# Side-chain substitutions in a minibinder against an NAD(P)-binding domain-containing protein

The target is an NAD(P)-binding domain-containing protein, possibly a single domain of it. The modelled site is an arginine-rich surface made of loops and neighboring parts of helices and strands.

Target sequence: MPDRSSFARPRLLIVGCGDVGMRLLPLLAGKFRVFALTSQPERRAELRALGAVPLVADLDRPATLTRLRRLAPWVLHLAPPQPDGEHDRRTRHLAAALGKVERMVYVSTSGVYGDCGGALVHEHRPVAPRNARARRRVDAERILRAWALASGASLSILRVPGIYADDRLPLRRLEQGTPALRAEDDVYTSHVHADDLARIVLASLQRGRAGRVVHAVDRTRMKMADYFDAVADAFGMHRPPRLARADLEGAVSPMLLSFMSESRQLDDTRLRRELRVRLRHPDVATTLARLRAA

Starting minibinder, 75 residues: MKFDIENLTKEDREEIRKEVNKEMDKIVKKIFEQFKKEGISDDKQFRFGDKVNDVINAILDDDKLLKEFLRIVQK

A model of the two together, with the target as the first chain:
Amino acid sequence: MPDRSSFARPRLLIVGCGDVGMRLLPLLAGKFRVFALTSQPERRAELRALGAVPLVADLDRPATLTRLRRLAPWVLHLAPPQPDGEHDRRTRHLAAALGKVERMVYVSTSGVYGDCGGALVHEHRPVAPRNARARRRVDAERILRAWALASGASLSILRVPGIYADDRLPLRRLEQGTPALRAEDDVYTSHVHADDLARIVLASLQRGRAGRVVHAVDRTRMKMADYFDAVADAFGMHRPPRLARADLEGAVSPMLLSFMSESRQLDDTRLRRELRVRLRHPDVATTLARLRAA
Amino acid sequence: MKFDIENLTKEDREEIRKEVNKEMDKIVKKIFEQFKKEGISDDKQFRFGDKVNDVINAILDDDKLLKEFLRIVQK
């Protein structure tokens, strides 16, 4: 057996160790010495329990980031932008603090494409963000591409659609009776199980090519309201009421309405053929059938 | 489709991107169908698509190039 000393393991920094980061930690055990950046000191114990070295720092406060320089040659950037403005200040601060690294995987969003009229979208499709949330993600991608070019780092970008999991389903929305669109007004959404997303992030770190964008997407082909119906059925809940688009404007939040205004399906060819990921949770229907049987 | 080229709004720019993306998707799809027939490797197809994306962004992200492009196609 090769030497398993922790001093022989390459260092890996996780920036933004939330739900997906926590699912990544078991997959990284034995392969890397993992540092996890958090702005919340109270999270240190849970991160240590999963084998990470917690680093308390705040991407909104650049002076707290000085310890990141030359800390690790491998970086997983999982942190979302701050919730305001047109630019990702957090990613800008991170890129400045890191300097040169060997390799970064950035988790972006499929929202960068805007509305695609239900089309099947490939990663070569140019971005067309329709709101500030998406523009912050496009800004993050641009910052990181410029940083990678200047530093020589290998950058891989994952564009991620709706994340779900066994414990990450819209049950509260269903309990509240939040309405959905009638079929003729509805939009296509794409999905990925959070455990598979963690596996895709690891695969991108190991096998991703420099400069490549890959969709982190499963095989689900559903419109948004069909997804909520399927969850409701699996849990014995009432299906959401269906309304025309015009009637939803006053019945749902502006943020939710913005998601209901963008219809796209994501192609998975790069995920399957280049990253060679075999999904454990291939679609929403399979997951819901398993949960119903449990 | 006519834009006030000298006074492009944010909304105009979003619409231009949407329309350009729609047309380029059609063209790239035809090219990829031909690539499949010719047995072109996945890596080469992905790089070609990424180069097309780079060219589109270079035009749409440069205000002078965007305006010259619009002047030509709106005549």

All structures and binding outcomes described here are computational predictions, not measurements.

The binder initially meets the site with two helices. Helix 1 follows the target loop around His124 and Pro126, while helix 2 touches the same loop and extends to target Arg209, Arg212, Arg270 and Arg273. Each trial modifies the best design so far, called the reference, and is compared with it.

## Trial 1: Serine in place of Phe46, leucine in place of Ile56

Both positions are on helix 2. Phe46 rests against target Arg212, Thr269, Arg270 and Glu274, with a backbone hydrogen bond to Arg270, and Ile56 touches target Pro126. Predicted affinity decreases sharply, and the variant cannot be placed reliably. Losing the broad aromatic surface is a plausible cause, but the two substitutions are not tested separately.

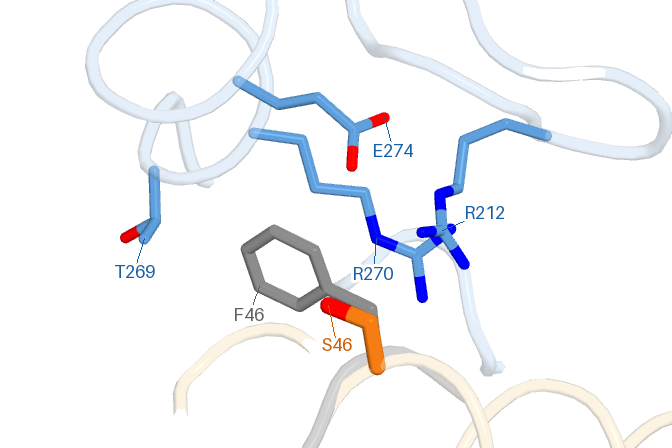
Serine in place of Phe46, overlaid on the reference pose near target Arg212, Thr269, Arg270 and Glu274, with the old side chain gray, the new one orange and target residues blue. Here and below, any dashes link polar atoms that lie close in one sampled model; the text goes by what most predictions agree on, which may be fewer bonds.

## Trial 2: Phenylalanine in place of Asn57

Asn57, on helix 2, only grazes target Pro126. The variant is expected to be a much weaker binder, with no dependable binding geometry. So light an original contact does not explain the loss, though there may be too little room for a rigid ring.

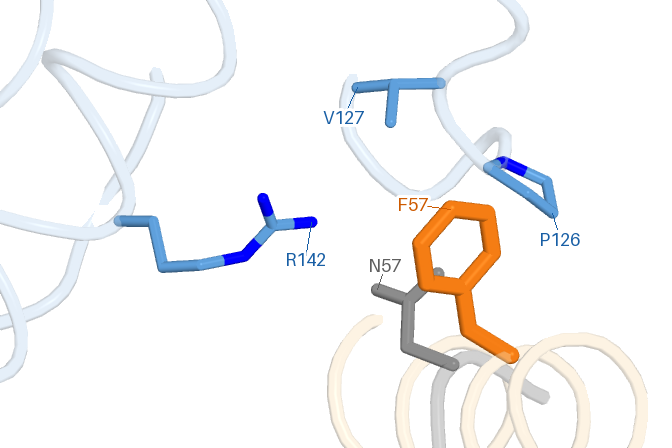
Phenylalanine in place of Asn57, with target Pro126, Val127 and Arg142.

## Trial 3: Serine in place of Asn53, valine in place of Ile56

On helix 2, Asn53 lies against target His124 and Pro126, and Ile56 shares the proline. The pair comes out ahead in the prediction and becomes the reference.

Ser53 still touches target His124 and now hydrogen-bonds to its backbone, while Val56 keeps the proline contact. Binder Asn57 settles against target Pro126 and bonds to the backbone of Val127, although binder Phe46 loses target Thr269. Smaller side chains may let the helix fit the loop more closely, but neither substitution can be credited alone.

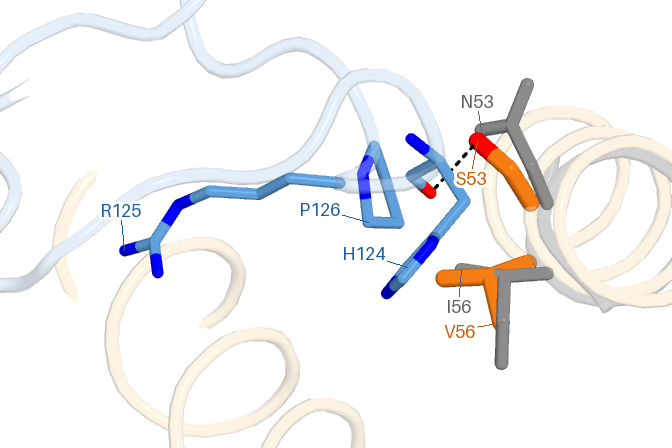
Serine in place of Asn53 and valine in place of Ile56, with target His124, Arg125 and Pro126.

## Trial 4: Tyrosine in place of Asp50

In the reference, Asp50 on helix 2 forms a salt bridge with target Arg270. The predicted effect is strongly negative. The binder adopts a different pose, in which Tyr50 contacts target Val127, Val138, Arg142 and Arg145 and hydrogen-bonds to Glu141 and Arg145. Exchanging a small anion for a bulky ring probably undermines the original arrangement, and the new contacts do not compensate.

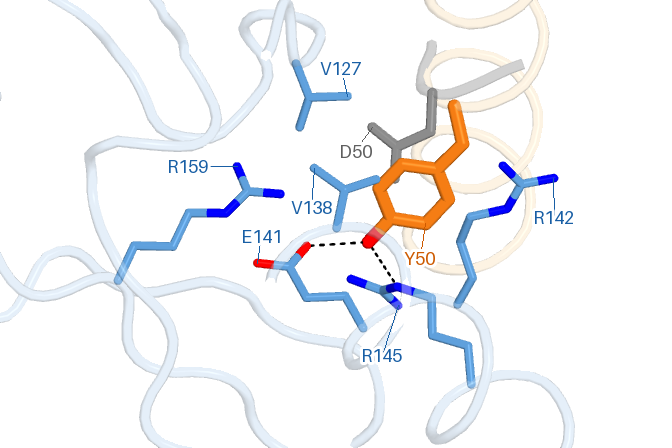
Tyrosine in place of Asp50, with the old binder overlaid on the new pose near target Val127, Val138, Glu141, Arg142 and Arg145.

## Trial 5: Glutamine in place of Gly49

Gly49, on helix 2, makes only marginal contact with target His124. With glutamine, predicted affinity decreases. The new side chain lies against target His124 and hydrogen-bonds to Arg270, but among other shifts, binder Glu14 loses target Arg130 and binder Arg17 loses its bond to the backbone of target Val127. Added bulk here may disturb the seating of the whole binder.

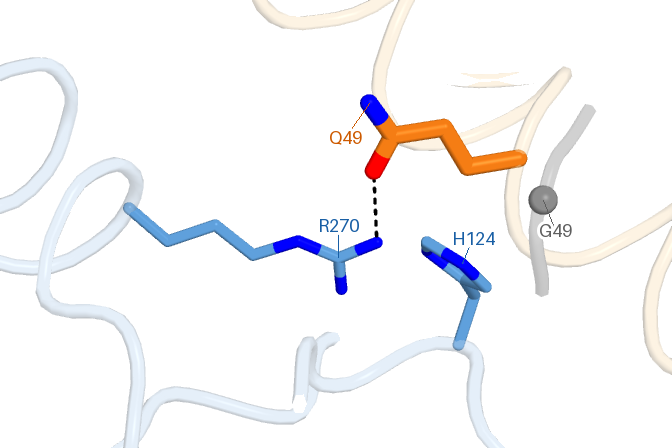
Glutamine in place of Gly49, with target His124 and Arg270.

## Trial 6: Asparagine in place of Phe32

Phe32, on helix 1, leans on target His124. The variant comes out far behind in the prediction, and its position on the target is uncertain. A phenyl ring offers histidine a broad surface that a short polar amide probably cannot replace, and it may also support the binder's own fold.

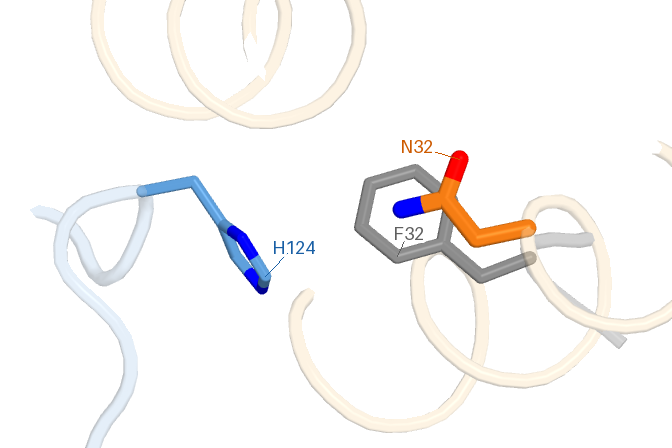
Asparagine in place of Phe32, overlaid on the reference pose beside target His124.

## Trial 7: Glycine in place of Asp42, tyrosine in place of Ser53

On helix 2, Asp42 pairs with target Arg273, while Ser53 touches target His124 and bonds to its backbone. Predicted affinity decreases greatly, and no reliable complex emerges. Tyrosine may crowd the loop, while glycine removes a charge and may loosen the helix. Either or both could be responsible.

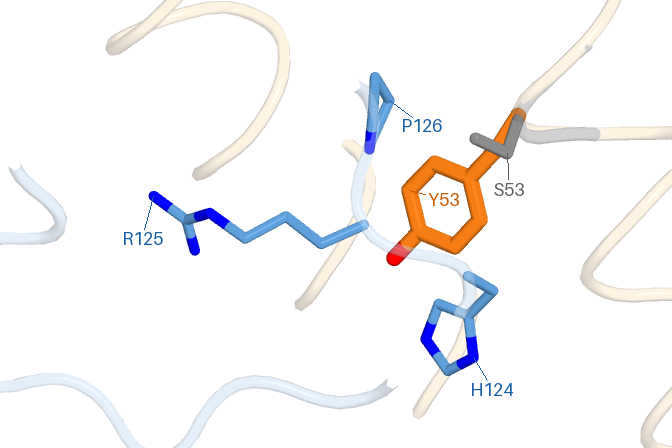
Tyrosine in place of Ser53, overlaid on the reference pose near target His124, Arg125 and Pro126.

## Trial 8: Serine in place of Asp42, leucine in place of Asp50

These helix 2 aspartates form salt bridges with target Arg273 and Arg270, respectively. The variant is expected to be a weaker binder. It sits elsewhere, with Ser42 hydrogen-bonded to target Arg67, and Leu50 against target Arg11 and Leu71 with a backbone bond to that arginine. Removing both charges likely reduces attraction to the original basic patch, though their separate contributions are unknown.

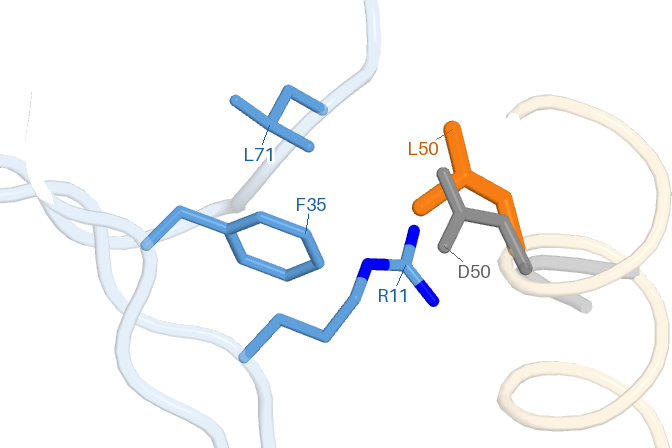
Leucine in place of Asp50, with the old binder overlaid on the new pose near target Arg11, Phe35 and Leu71.

## Trial 9: Proline in place of Asp43

Asp43, early in helix 2, forms salt bridges with target Arg209 and Arg212, despite lying near the like-charged Glu274. The predicted effect is large and negative, leaving the binding mode unresolved. Proline removes the charge pairing and restricts the backbone, so the cause could be electrostatic, structural or both.

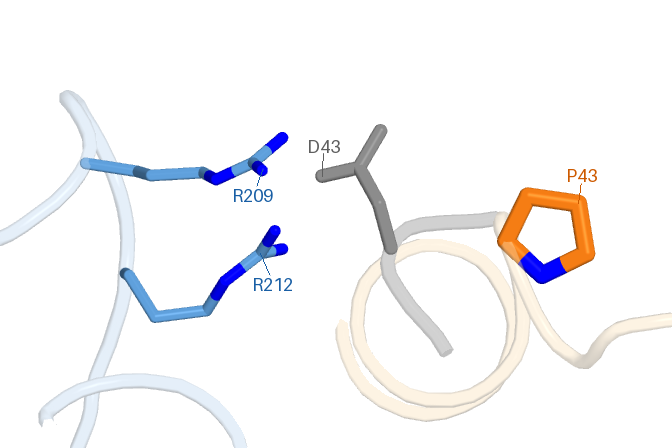
Proline in place of Asp43, overlaid on the reference pose near target Arg209 and Arg212.

## Trial 10: Glutamate in place of Asp42

Asp42 on helix 2 is the salt-bridge partner of target Arg273. Predicted affinity is essentially unchanged, and the reference keeps aspartate. Glu42 preserves the bridge and also lies along the arginine, while binder Phe46 loses contact with target Glu274. This position appears to accommodate either length of acidic side chain.

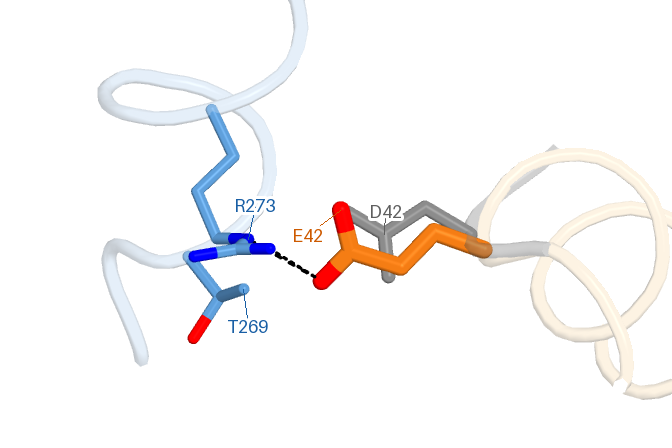
Glutamate in place of Asp42, with target Thr269 and Arg273.

## Trial 11: Asparagine in place of Asp50

This substitution keeps roughly the shape of binder Asp50 but removes the charge that pairs with target Arg270. The variant is expected to be a far weaker binder. Its pose changes, leaving Asn50 with a backbone hydrogen bond to target Arg11. Because size hardly differs, this suggests that the charge itself matters.

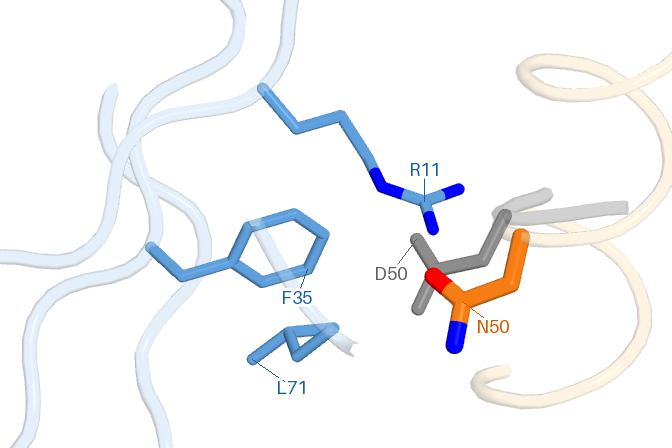
Asparagine in place of Asp50, with the old binder overlaid on the new pose near target Arg11, Phe35 and Leu71.

## Trial 12: Leucine in place of Gly49

Here a hydrophobic side chain replaces the helix 2 glycine that skims target His124. The variant comes out behind in the prediction. Leu49 contacts the histidine, but binder Met24 no longer does. Since polar glutamine and nonpolar leucine both fall behind, size is a likelier problem than polarity.

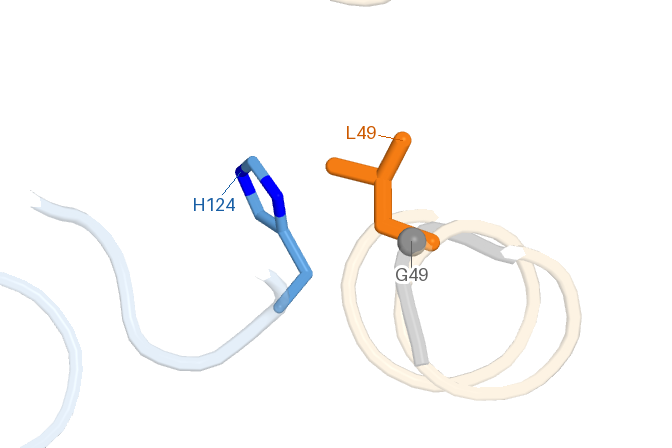
Leucine in place of Gly49, with target His124.

## Trial 13: Methionine in place of Asn57

Binder Asn57 now rests on target Pro126 and hydrogen-bonds to the backbone of Val127. The predicted effect is about neutral, so asparagine stays. Met57 keeps the proline contact without the hydrogen bond, suggesting that the bond is dispensable or offset by nonpolar contact. Flexible methionine may fit where phenylalanine does not, although that ring was tried on a different reference.

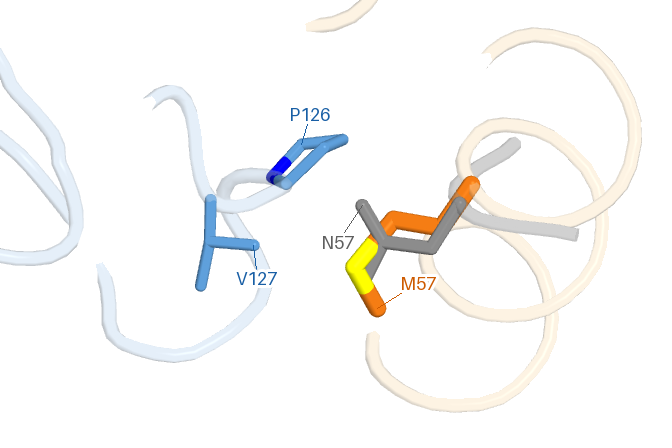
Methionine in place of Asn57, with target Pro126 and Val127.

## Trial 14: Methionine in place of Val28

Val28 sits one turn from Phe32 on helix 1 and likewise touches target His124. Predicted affinity increases, and Met28 is carried forward. It keeps the histidine contact while binder Met24 loses its own, so the contacts alone do not explain the gain. A longer, flexible side chain may mold better to the ring, and methionine generally suits helices better than valine.

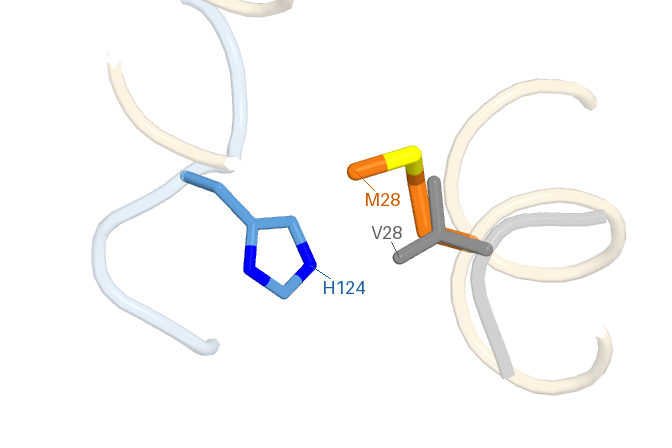
Methionine in place of Val28, with target His124.

## Trial 15: Glutamate in place of Asp50

In the current reference, binder Asp50 bridges target Arg212 and Arg270. Glutamate retains the charge and adds a methylene group. Predicted affinity decreases steeply, and the binder has no well-defined placement. Together with the asparagine result, this suggests that position 50 needs both a negative charge and the short reach of aspartate.

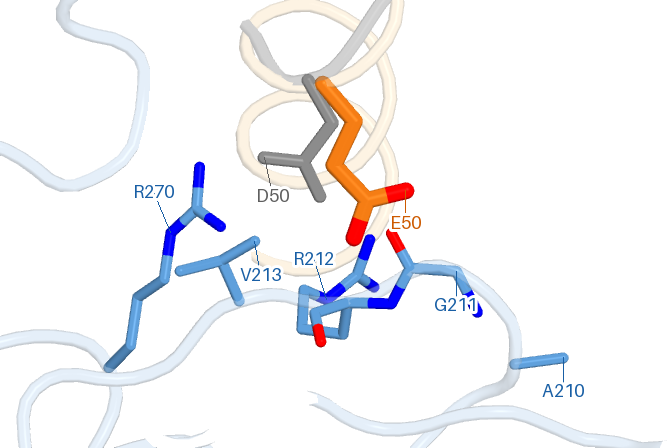
Glutamate in place of Asp50, overlaid on the reference pose near target Gly211, Arg212, Val213 and Arg270.

## Trial 16: Tyrosine in place of Glu14

Glu14, on helix 1, contacts target Arg130 and forms a salt bridge with Arg135. The variant is expected to be a stronger binder and becomes the reference.

Tyr14 gives up that bridge, spreads across target Ala128, Pro129 and Arg130, and hydrogen-bonds to the backbone of Asp115. Binder Glu11 also gains a salt bridge with target Arg130. Tyrosine probably suits this loop because its ring covers surface while its hydroxyl can reach the backbone.

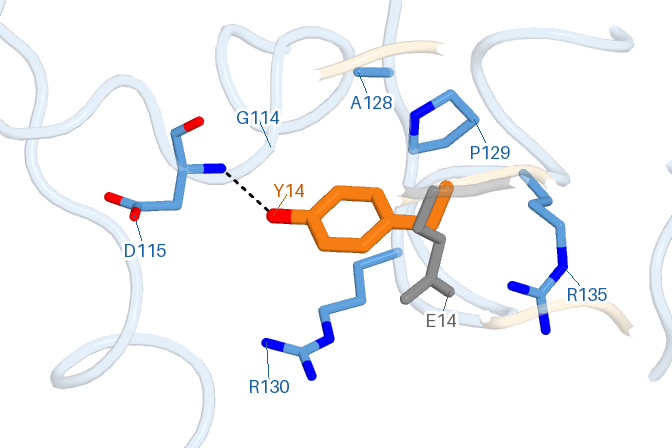
Tyrosine in place of Glu14, with target Asp115, Ala128, Pro129, Arg130 and Arg135.

## Trial 17: Threonine in place of Tyr14

Binder Tyr14 covers target Ala128 through Arg130 and bonds to the backbone of Asp115. Threonine comes out roughly level in the prediction, and the reference retains tyrosine. Thr14 touches target Arg130 and hydrogen-bonds to the backbone of Pro129, while binder Glu11 loses its salt bridge. The ring therefore seems optional. What both residues share is a neutral, hydroxyl-bearing side chain and a bond to the target backbone.

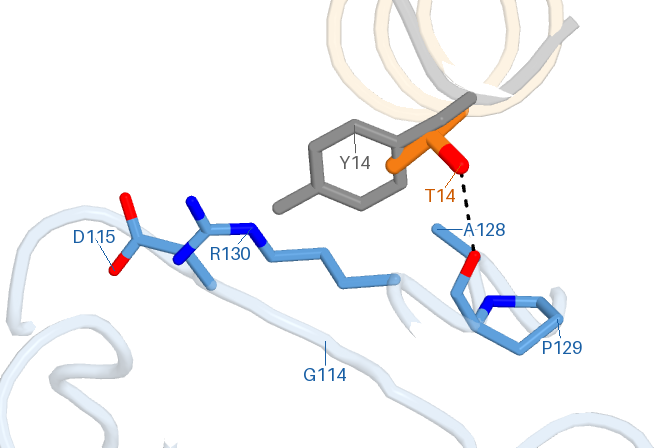
Threonine in place of Tyr14, with target Asp115, Ala128, Pro129 and Arg130.

## The resulting design

The best design is the one from trial 16, with tyrosine in place of Glu14, methionine in place of Val28, serine in place of Asn53 and valine in place of Ile56. It is expected to be a much stronger binder than the start, and its interface is modelled with confidence.

Final sequence: MKFDIENLTKEDRYEIRKEVNKEMDKIMKKIFEQFKKEGISDDKQFRFGDKVSDVVNAILDDDKLLKEFLRIVQK

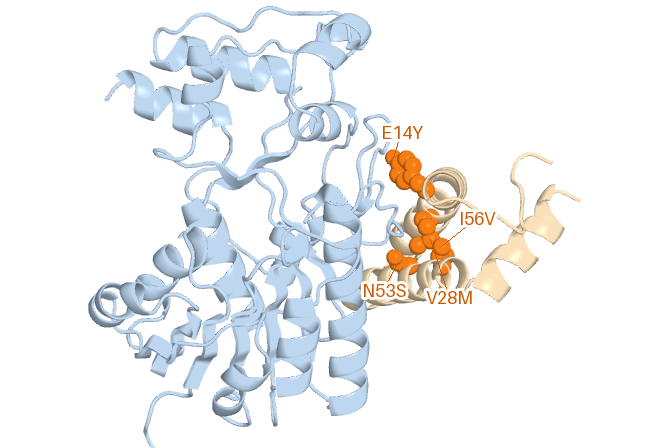
The final complex, with the target pale blue, the binder pale orange and the side chains that differ from the start as orange spheres.

## What the predictions favor against this target

The predictions favor an acidic helix 2 facing the target's arginines. Binder Asp50, beside target Arg212 and Arg270, has the clearest requirements, since even asparagine and glutamate fall far behind. Binder Asp43 is worth keeping, though only proline was tried there, and position 42 accepts either acid. Binder Asp54 and Asp61 pair with target Arg145 and Arg142 but remain untested.

Around target His124 and Pro126, the favored binder combines Met28 and aromatic Phe32 with a compact helix 2 face: Gly49, plus Ser53 and Val56 as a pair. Position 57 tolerates asparagine or methionine. At position 14, tyrosine or threonine bonded to the target backbone is preferred over glutamate. Binder Phe46 probably supplies useful aromatic contact, although that evidence comes from a double substitution.

The predictions argue against adding bulk at position 49, replacing the interface phenylalanines with small polar residues, or putting proline at 43. A large ring is also risky at 57, and possibly at 53. Extra contacts at a single residue are poor grounds for keeping a substitution when the rest of the binder shifts to make them.